A binder to this site on the ribonuclease P protein component, from an unclassified member of the Flavobacteriaceae, faces mixed chemistry: exposed hydrophobic side chains lie among lysines, arginines and a few acids. The problem is to cover the nonpolar surface without leaving buried polar groups unpaired.

Target sequence: MFSLPKLFRLKNENQIKLLFDKGKTITYGGITLKYLQTNDELKVGFSAPKRRFPKAVLRNKIKRRMRESFRLQYREILGVDFKGLGYFIFTSKKEVKTSDVHRTFTNILTKWKNSEA

Starting nanobody: EVQLVESGGGLVQPGGSLRLSCAASGRTDDTIYTGWYRQAPGKGRELVAGILEGDGTTGYADSVKGRFTISRDNAKNTLYLQMNSLRPEDTAVYYCAFYIVDLDVEDGGLYDYWGQGTLVTVSS

Folding the sequences together gives this model.
Amino acid sequence: MFSLPKLFRLKNENQIKLLFDKGKTITYGGITLKYLQTNDELKVGFSAPKRRFPKAVLRNKIKRRMRESFRLQYREILGVDFKGLGYFIFTSKKEVKTSDVHRTFTNILTKWKNSEA
Amino acid sequence: EVQLVESGGGLVQPGGSLRLSCAASGRTDDTIYTGWYRQAPGKGRELVAGILEGDGTTGYADSVKGRFTISRDNAKNTLYLQMNSLRPEDTAVYYCAFYIVDLDVEDGGLYDYWGQGTLVTVSS
């Protein structure tokens, strides 16, 4: 069970409310991160827009690619004890390759880590 | 281009009720989050209630939980706030906001759109 576990999922109504009340935004490479510093363990969520990607299969594929890129990189870039809320939104006009999403996440996670300082 | 028009504000006695409406027009298909915010005189803007459009998860400020209900009529593209058991502390200008993905630009982005506000006054 080394996938992004359920405890990482952004499900709590108060957490989502905090993000859209107090959260900050990073946009890079067709992905937008809404994020907030907290004292609680890291929780993240992923979204893809319906207009550009009307088929649920494609939206789920996009979300899976973002989730996988996050899973593979967050420990090295953010750290194992990083705390906060993050909501990643795919804002590109087109589906992108897995390598492009991965590279974008490297940059977004680095920017997120640095915003903590 | 997105336009939001709030209505339903007014003067009401403590314990009374109001229903706010936010009619949205324009490109709203890629809305990620919608919410009602309020700003009391001399204070910052705060989120009152919101809906995460993907799964319909709602959230409320502690001060209004159990008294206010947010809802959306997708057919009318209208966001509502039912406000019950109103208190003087609820006096504020209420704004609706839509957070929408803009896919007309190359890299896209998440943009917030706001209405003009509607005044709610709770007073004896």

All structures and binding outcomes here are computational predictions, not experimental observations. Numbering is sequential along each chain and follows no antibody scheme. Each round modifies the baseline, the best design so far, and is carried forward only if it ranks better.

## Round 1: positions 99 and 103

Changing Y to V at position 99 and L to E at position 103, both in CDR3, ranks worse. In the baseline, Y99 rests against target F20, and L103 against target R52 and T91. The variant has no reliable modelled placement, so its contacts are unknown, but valine may be too short to reach F20.

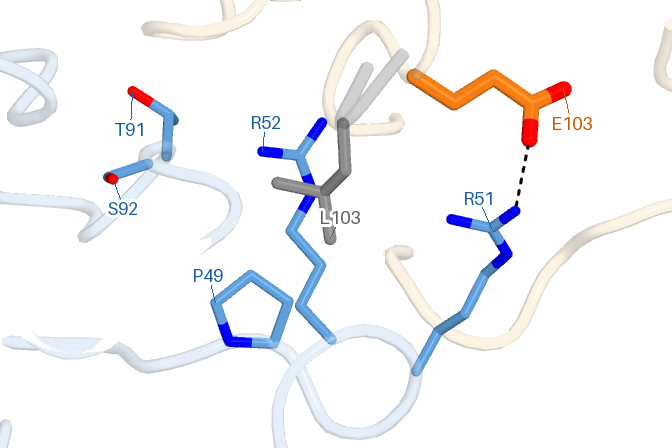
L to E at position 103 near target P49, R51, R52 and T91, with the old side chain gray, the new one orange and target residues blue. In every panel, a dashed line is a polar contact in that particular model; the text goes by what most predictions agree on, which may be fewer bonds.

## Round 2: positions 29 and 30

In CDR1, D to S at position 29 with D to N at position 30 has a negative predicted effect. Binder D30 originally forms a salt bridge with target R51 and hydrogen bonds to the K50 and R51 backbone, while D29 only grazes R51. The new arrangement is uncertain; neutralizing acids beside this basic loop plausibly costs attraction.

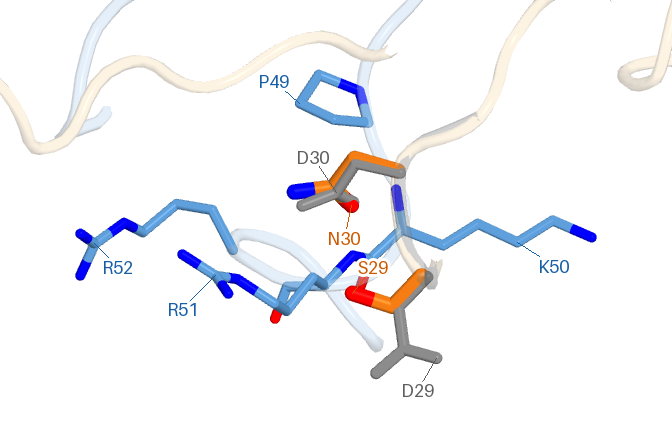
D to S at position 29 and D to N at position 30, overlaid on the baseline pose near target K50, R51 and R52.

## Round 3: positions 52, 108 and 110

The design ranks worse with L to I at position 52, G to N at position 108 and L to P at position 110. Baseline L52, in CDR2, contacts target I16 and Y87. In CDR3, G108 shares a backbone hydrogen bond with target T91, and L110 covers target T32 and I89. The variant cannot be placed reliably, and losing glycine or adding proline may distort CDR3.

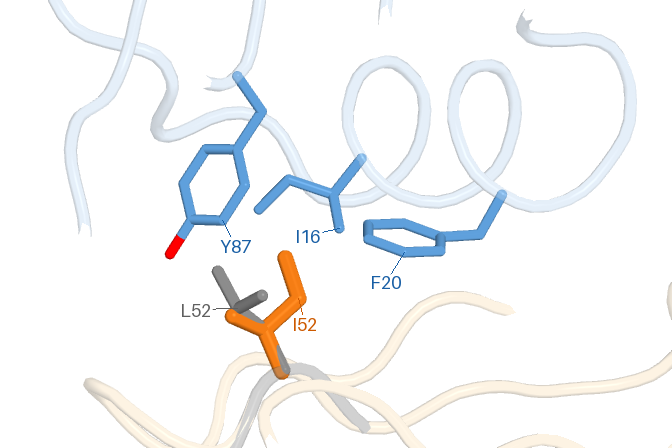
L to I at position 52, overlaid on the baseline pose beside target I16, F20 and Y87.

## Round 4: positions 33 and 108

Y to K at position 33 with G to S at position 108 ranks worse. Baseline Y33, in CDR1, lies against target I16 and F20, a nonpolar patch that probably suits lysine poorly. Serine could also disturb the backbone bond to target T91, although no dependable structure shows this.

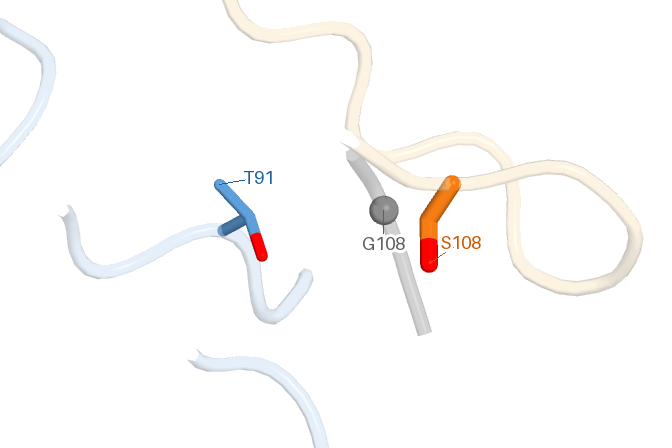
G to S at position 108, overlaid on the baseline pose beside target T91.

## Round 5: positions 57 and 109

For T to E at position 57 and G to S at position 109, the predicted effect is negative. Binder T57, in CDR2, contacts target I16, and G109 brushes target T32 and T91. The new contacts are unresolved, but glutamate might be repelled by nearby target E13.

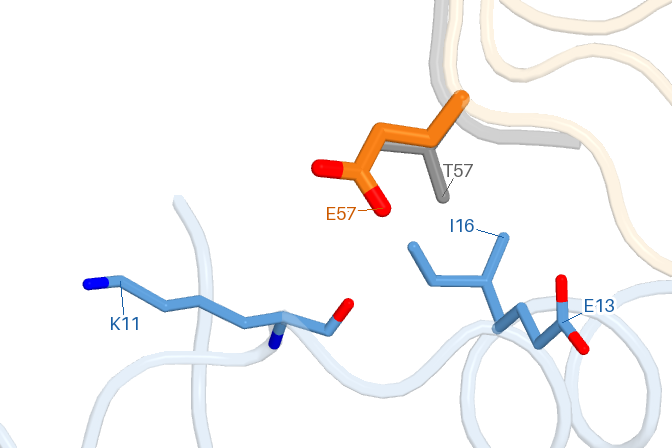
T to E at position 57, overlaid on the baseline pose near target K11, E13 and I16.

## Round 6: positions 33 and 99

Combining Y to D at position 33 with Y to F at position 99 ranks far worse. Both tyrosines contact target F20 in the baseline, and the variant finds no convincing fit. Phenylalanine preserves a ring, so the likelier cause is a short, charged aspartate facing target I16 and F20.

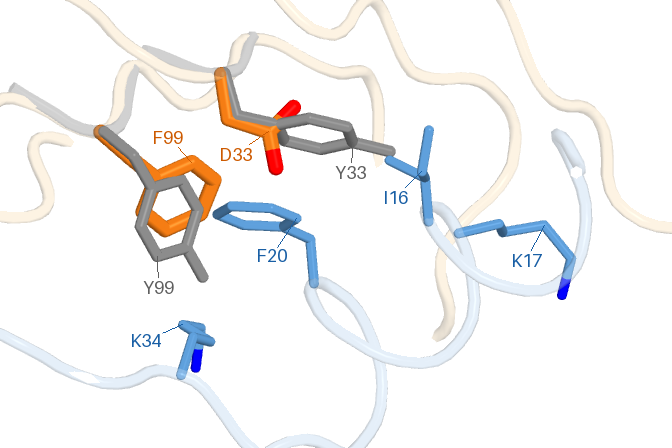
Y to D at position 33 and Y to F at position 99, overlaid on the baseline pose near target I16, F20 and K34.

## Round 7: positions 99 and 103

Combining Y to F at position 99 with L to G at position 103 ranks better and becomes the baseline. F99 keeps target F20 and adds K34, whereas G103 only skims the loop that leucine lay against. Binder L110 also gains target K34, but binder K65 loses its salt bridge to target E13, and binder R27 approaches the like-charged target R52. Glycine may let CDR3 settle more comfortably, though neither change is isolated.

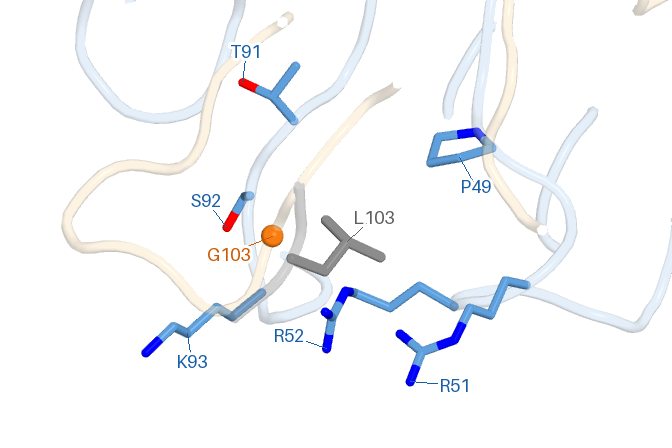
L to G at position 103 beside target R52, T91 and K93.

## Round 8: positions 29, 33 and 101

D to Q at position 29, Y to T at position 33 and V to M at position 101 have a strongly negative predicted effect. Baseline D29 now forms a salt bridge with target R51, Y33 covers target I16 and F20, and V101 meets target T91. Lost charge, lost ring surface or crowding could each contribute; the variant's geometry is uncertain.

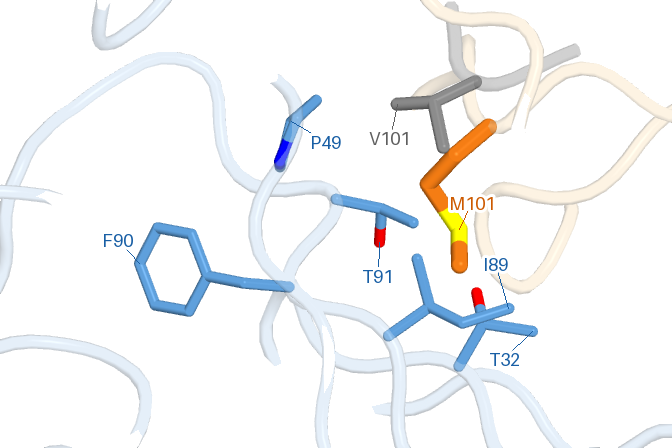
V to M at position 101, overlaid on the baseline pose near target P49, I89 and T91.

## Round 9: positions 99 and 107

With F to L at position 99 and D to E at position 107, the design ranks far worse. Baseline F99 sits against target F20 and K34, while D107 has only glancing contact with target G30 and T91. No trustworthy complex emerges, but the result fits a preference for an aromatic ring at 99.

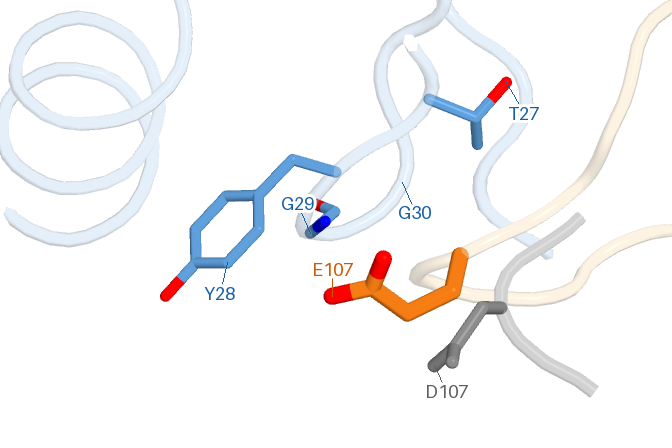
D to E at position 107, overlaid on the baseline pose beside target T27 through G30.

## Round 10: positions 29 and 30

Changing D to Y at position 29 and D to T at position 30 ranks far worse. Tyrosine cannot keep the salt bridge from D29 to target R51, and threonine replaces a residue lying against target P49. The new contacts are unknown, but as in round 2, removing acids may be costly.

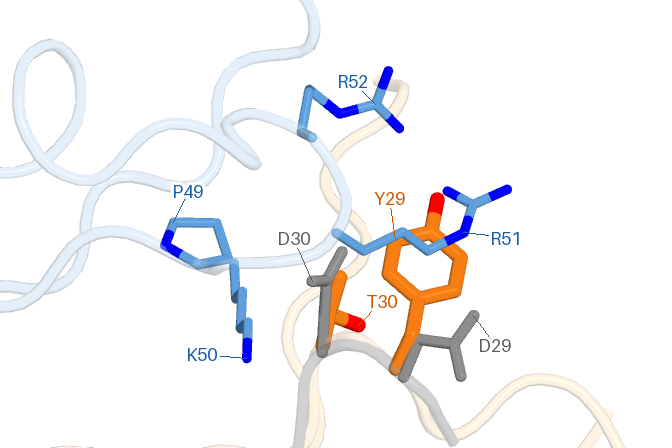
D to Y at position 29 and D to T at position 30, overlaid on the baseline pose beside target P49 through R52.

## Round 11: positions 30 and 33

The predicted effect of D to W at position 30 and Y to N at position 33 is strongly negative. Tryptophan may crowd the loop around target P49, where D30 sits, and asparagine offers target I16 and F20 little nonpolar surface. Without a settled pose, both explanations remain tentative.

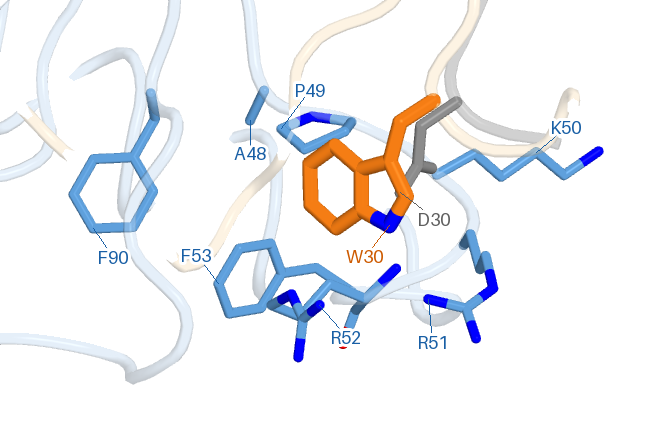
D to W at position 30, overlaid on the baseline pose near target P49, R51 and R52.

## Round 12: positions 32 and 110

I to V at position 32 with L to M at position 110 ranks far worse. Binder I32 and L110 both contact target I89, and L110 also meets target T32 and K34. The variant's placement is unreliable, but since both replacements remain hydrophobic, shape probably matters along these strands.

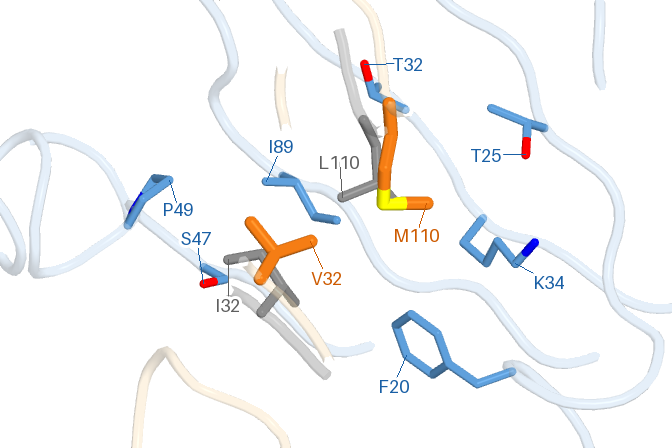
I to V at position 32 and L to M at position 110 near target T32, K34, P49 and I89.

## Round 13: positions 102 and 106

D to N at position 102 with E to L at position 106 has a positive predicted effect, and both changes are kept. Neither CDR3 position contacts the target consistently, before or after, though framework L47 gains contact with target F20. Local contacts do not explain the improvement.

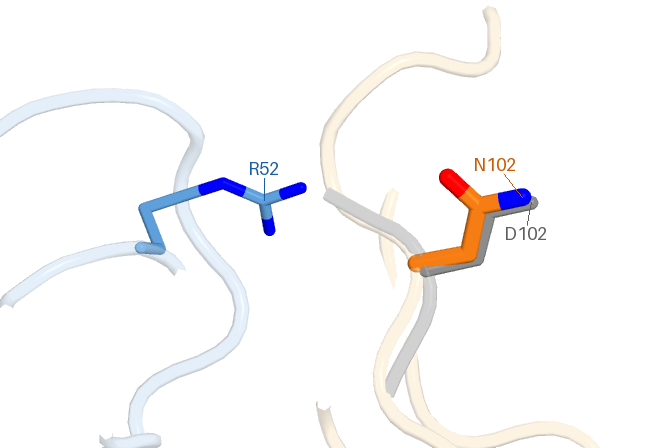
D to N at position 102, shown with target R52.

## Round 14: positions 57, 99 and 106

With T to R at position 57, F to Y at position 99 and L to F at position 106, the design ranks better and replaces the baseline. Position 57 trades contact with target E13 for a hydrogen bond to the target K11 backbone, and Y99 retains target F20. F106 engages where leucine did not, lying against target V96 and D100 and sharing a backbone hydrogen bond with target G30.

Binder I32 also reaches target P49, and the backbones of binder D104 and V105 bond to target K93 and S92, respectively. The new ring may anchor CDR3, but the three changes cannot be credited separately.

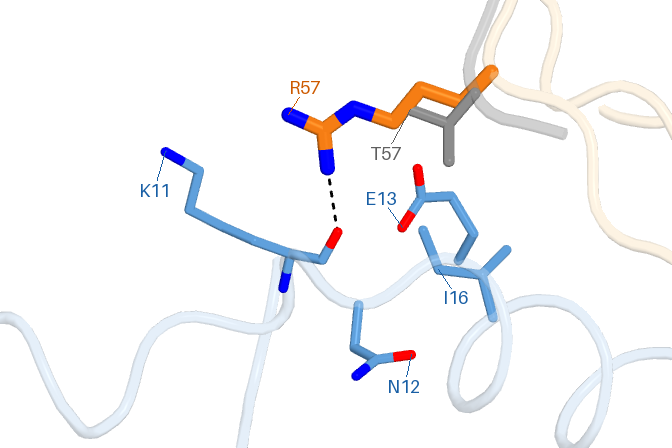
T to R at position 57 beside target K11, N12, E13 and I16.

## Round 15: positions 103 and 105

G to L at position 103 with V to A at position 105 ranks far worse. L103 gains firmer contact with target R52 and a backbone hydrogen bond to target K93. However, A105 merely grazes K93, giving up valine's bond to target S92 and contact with K94. Binder D30 loses its salt bridge to target R52, and binder D104 and F106 lose their backbone bonds to target K93 and G30. A shift of CDR3 may outweigh the local gain.

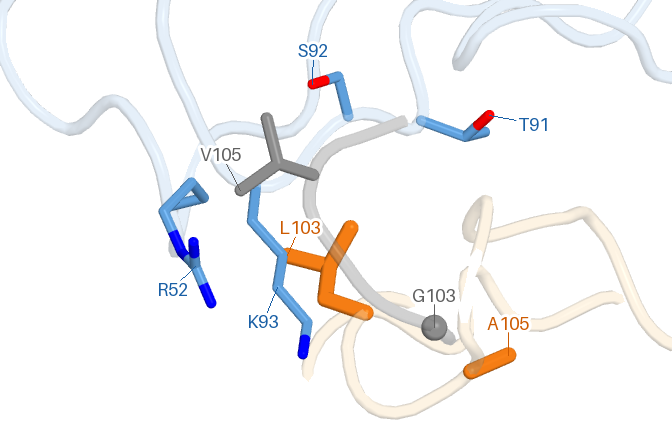
G to L at position 103 and V to A at position 105 near target R52, S92 and K93, with the old binder overlaid on the new pose.

## What the predictions favor

The best design comes from round 14 and ranks far better than the start, with a confidently predicted interface. It differs from the start by R57, N102, G103 and F106.

Final sequence: EVQLVESGGGLVQPGGSLRLSCAASGRTDDTIYTGWYRQAPGKGRELVAGILEGDGRTGYADSVKGRFTISRDNAKNTLYLQMNSLRPEDTAVYYCAFYIVNGDVFDGGLYDYWGQGTLVTVSS

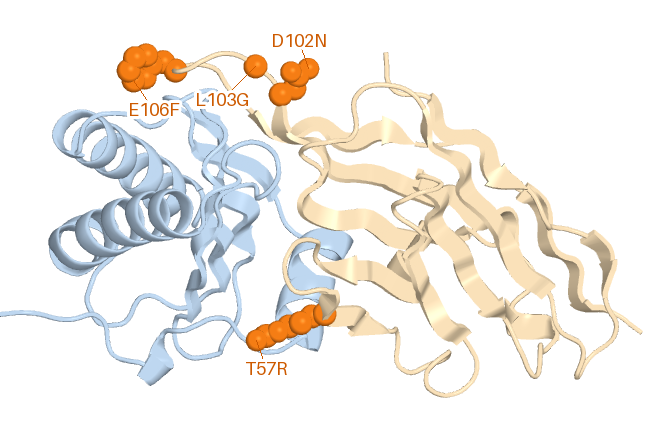
The final complex, with the target pale blue, the binder pale orange and side chains that differ from the start as orange spheres.

The predictions favor aromatic rings at binder positions 33 and 99 over the target's I16 and F20 patch, supported by binder L47 and L52. They favor keeping binder I32, V101 and L110 against the target's strands and adjoining loops, and aspartates at 29 and 30 beside target R51 and R52. The best design adds an arginine at 57 that reaches target backbone, glycine at 103 and a ring at 106, with CDR3 backbone hydrogen bonds from 104, 105, 106 and 108.

Because every round combines changes, these preferences are inferences. The predictions argue against nonaromatic residues at 33 or 99, removing the CDR1 acids, reshaping 32 and 110, and changes likely to pull the CDR3 backbone away from the target.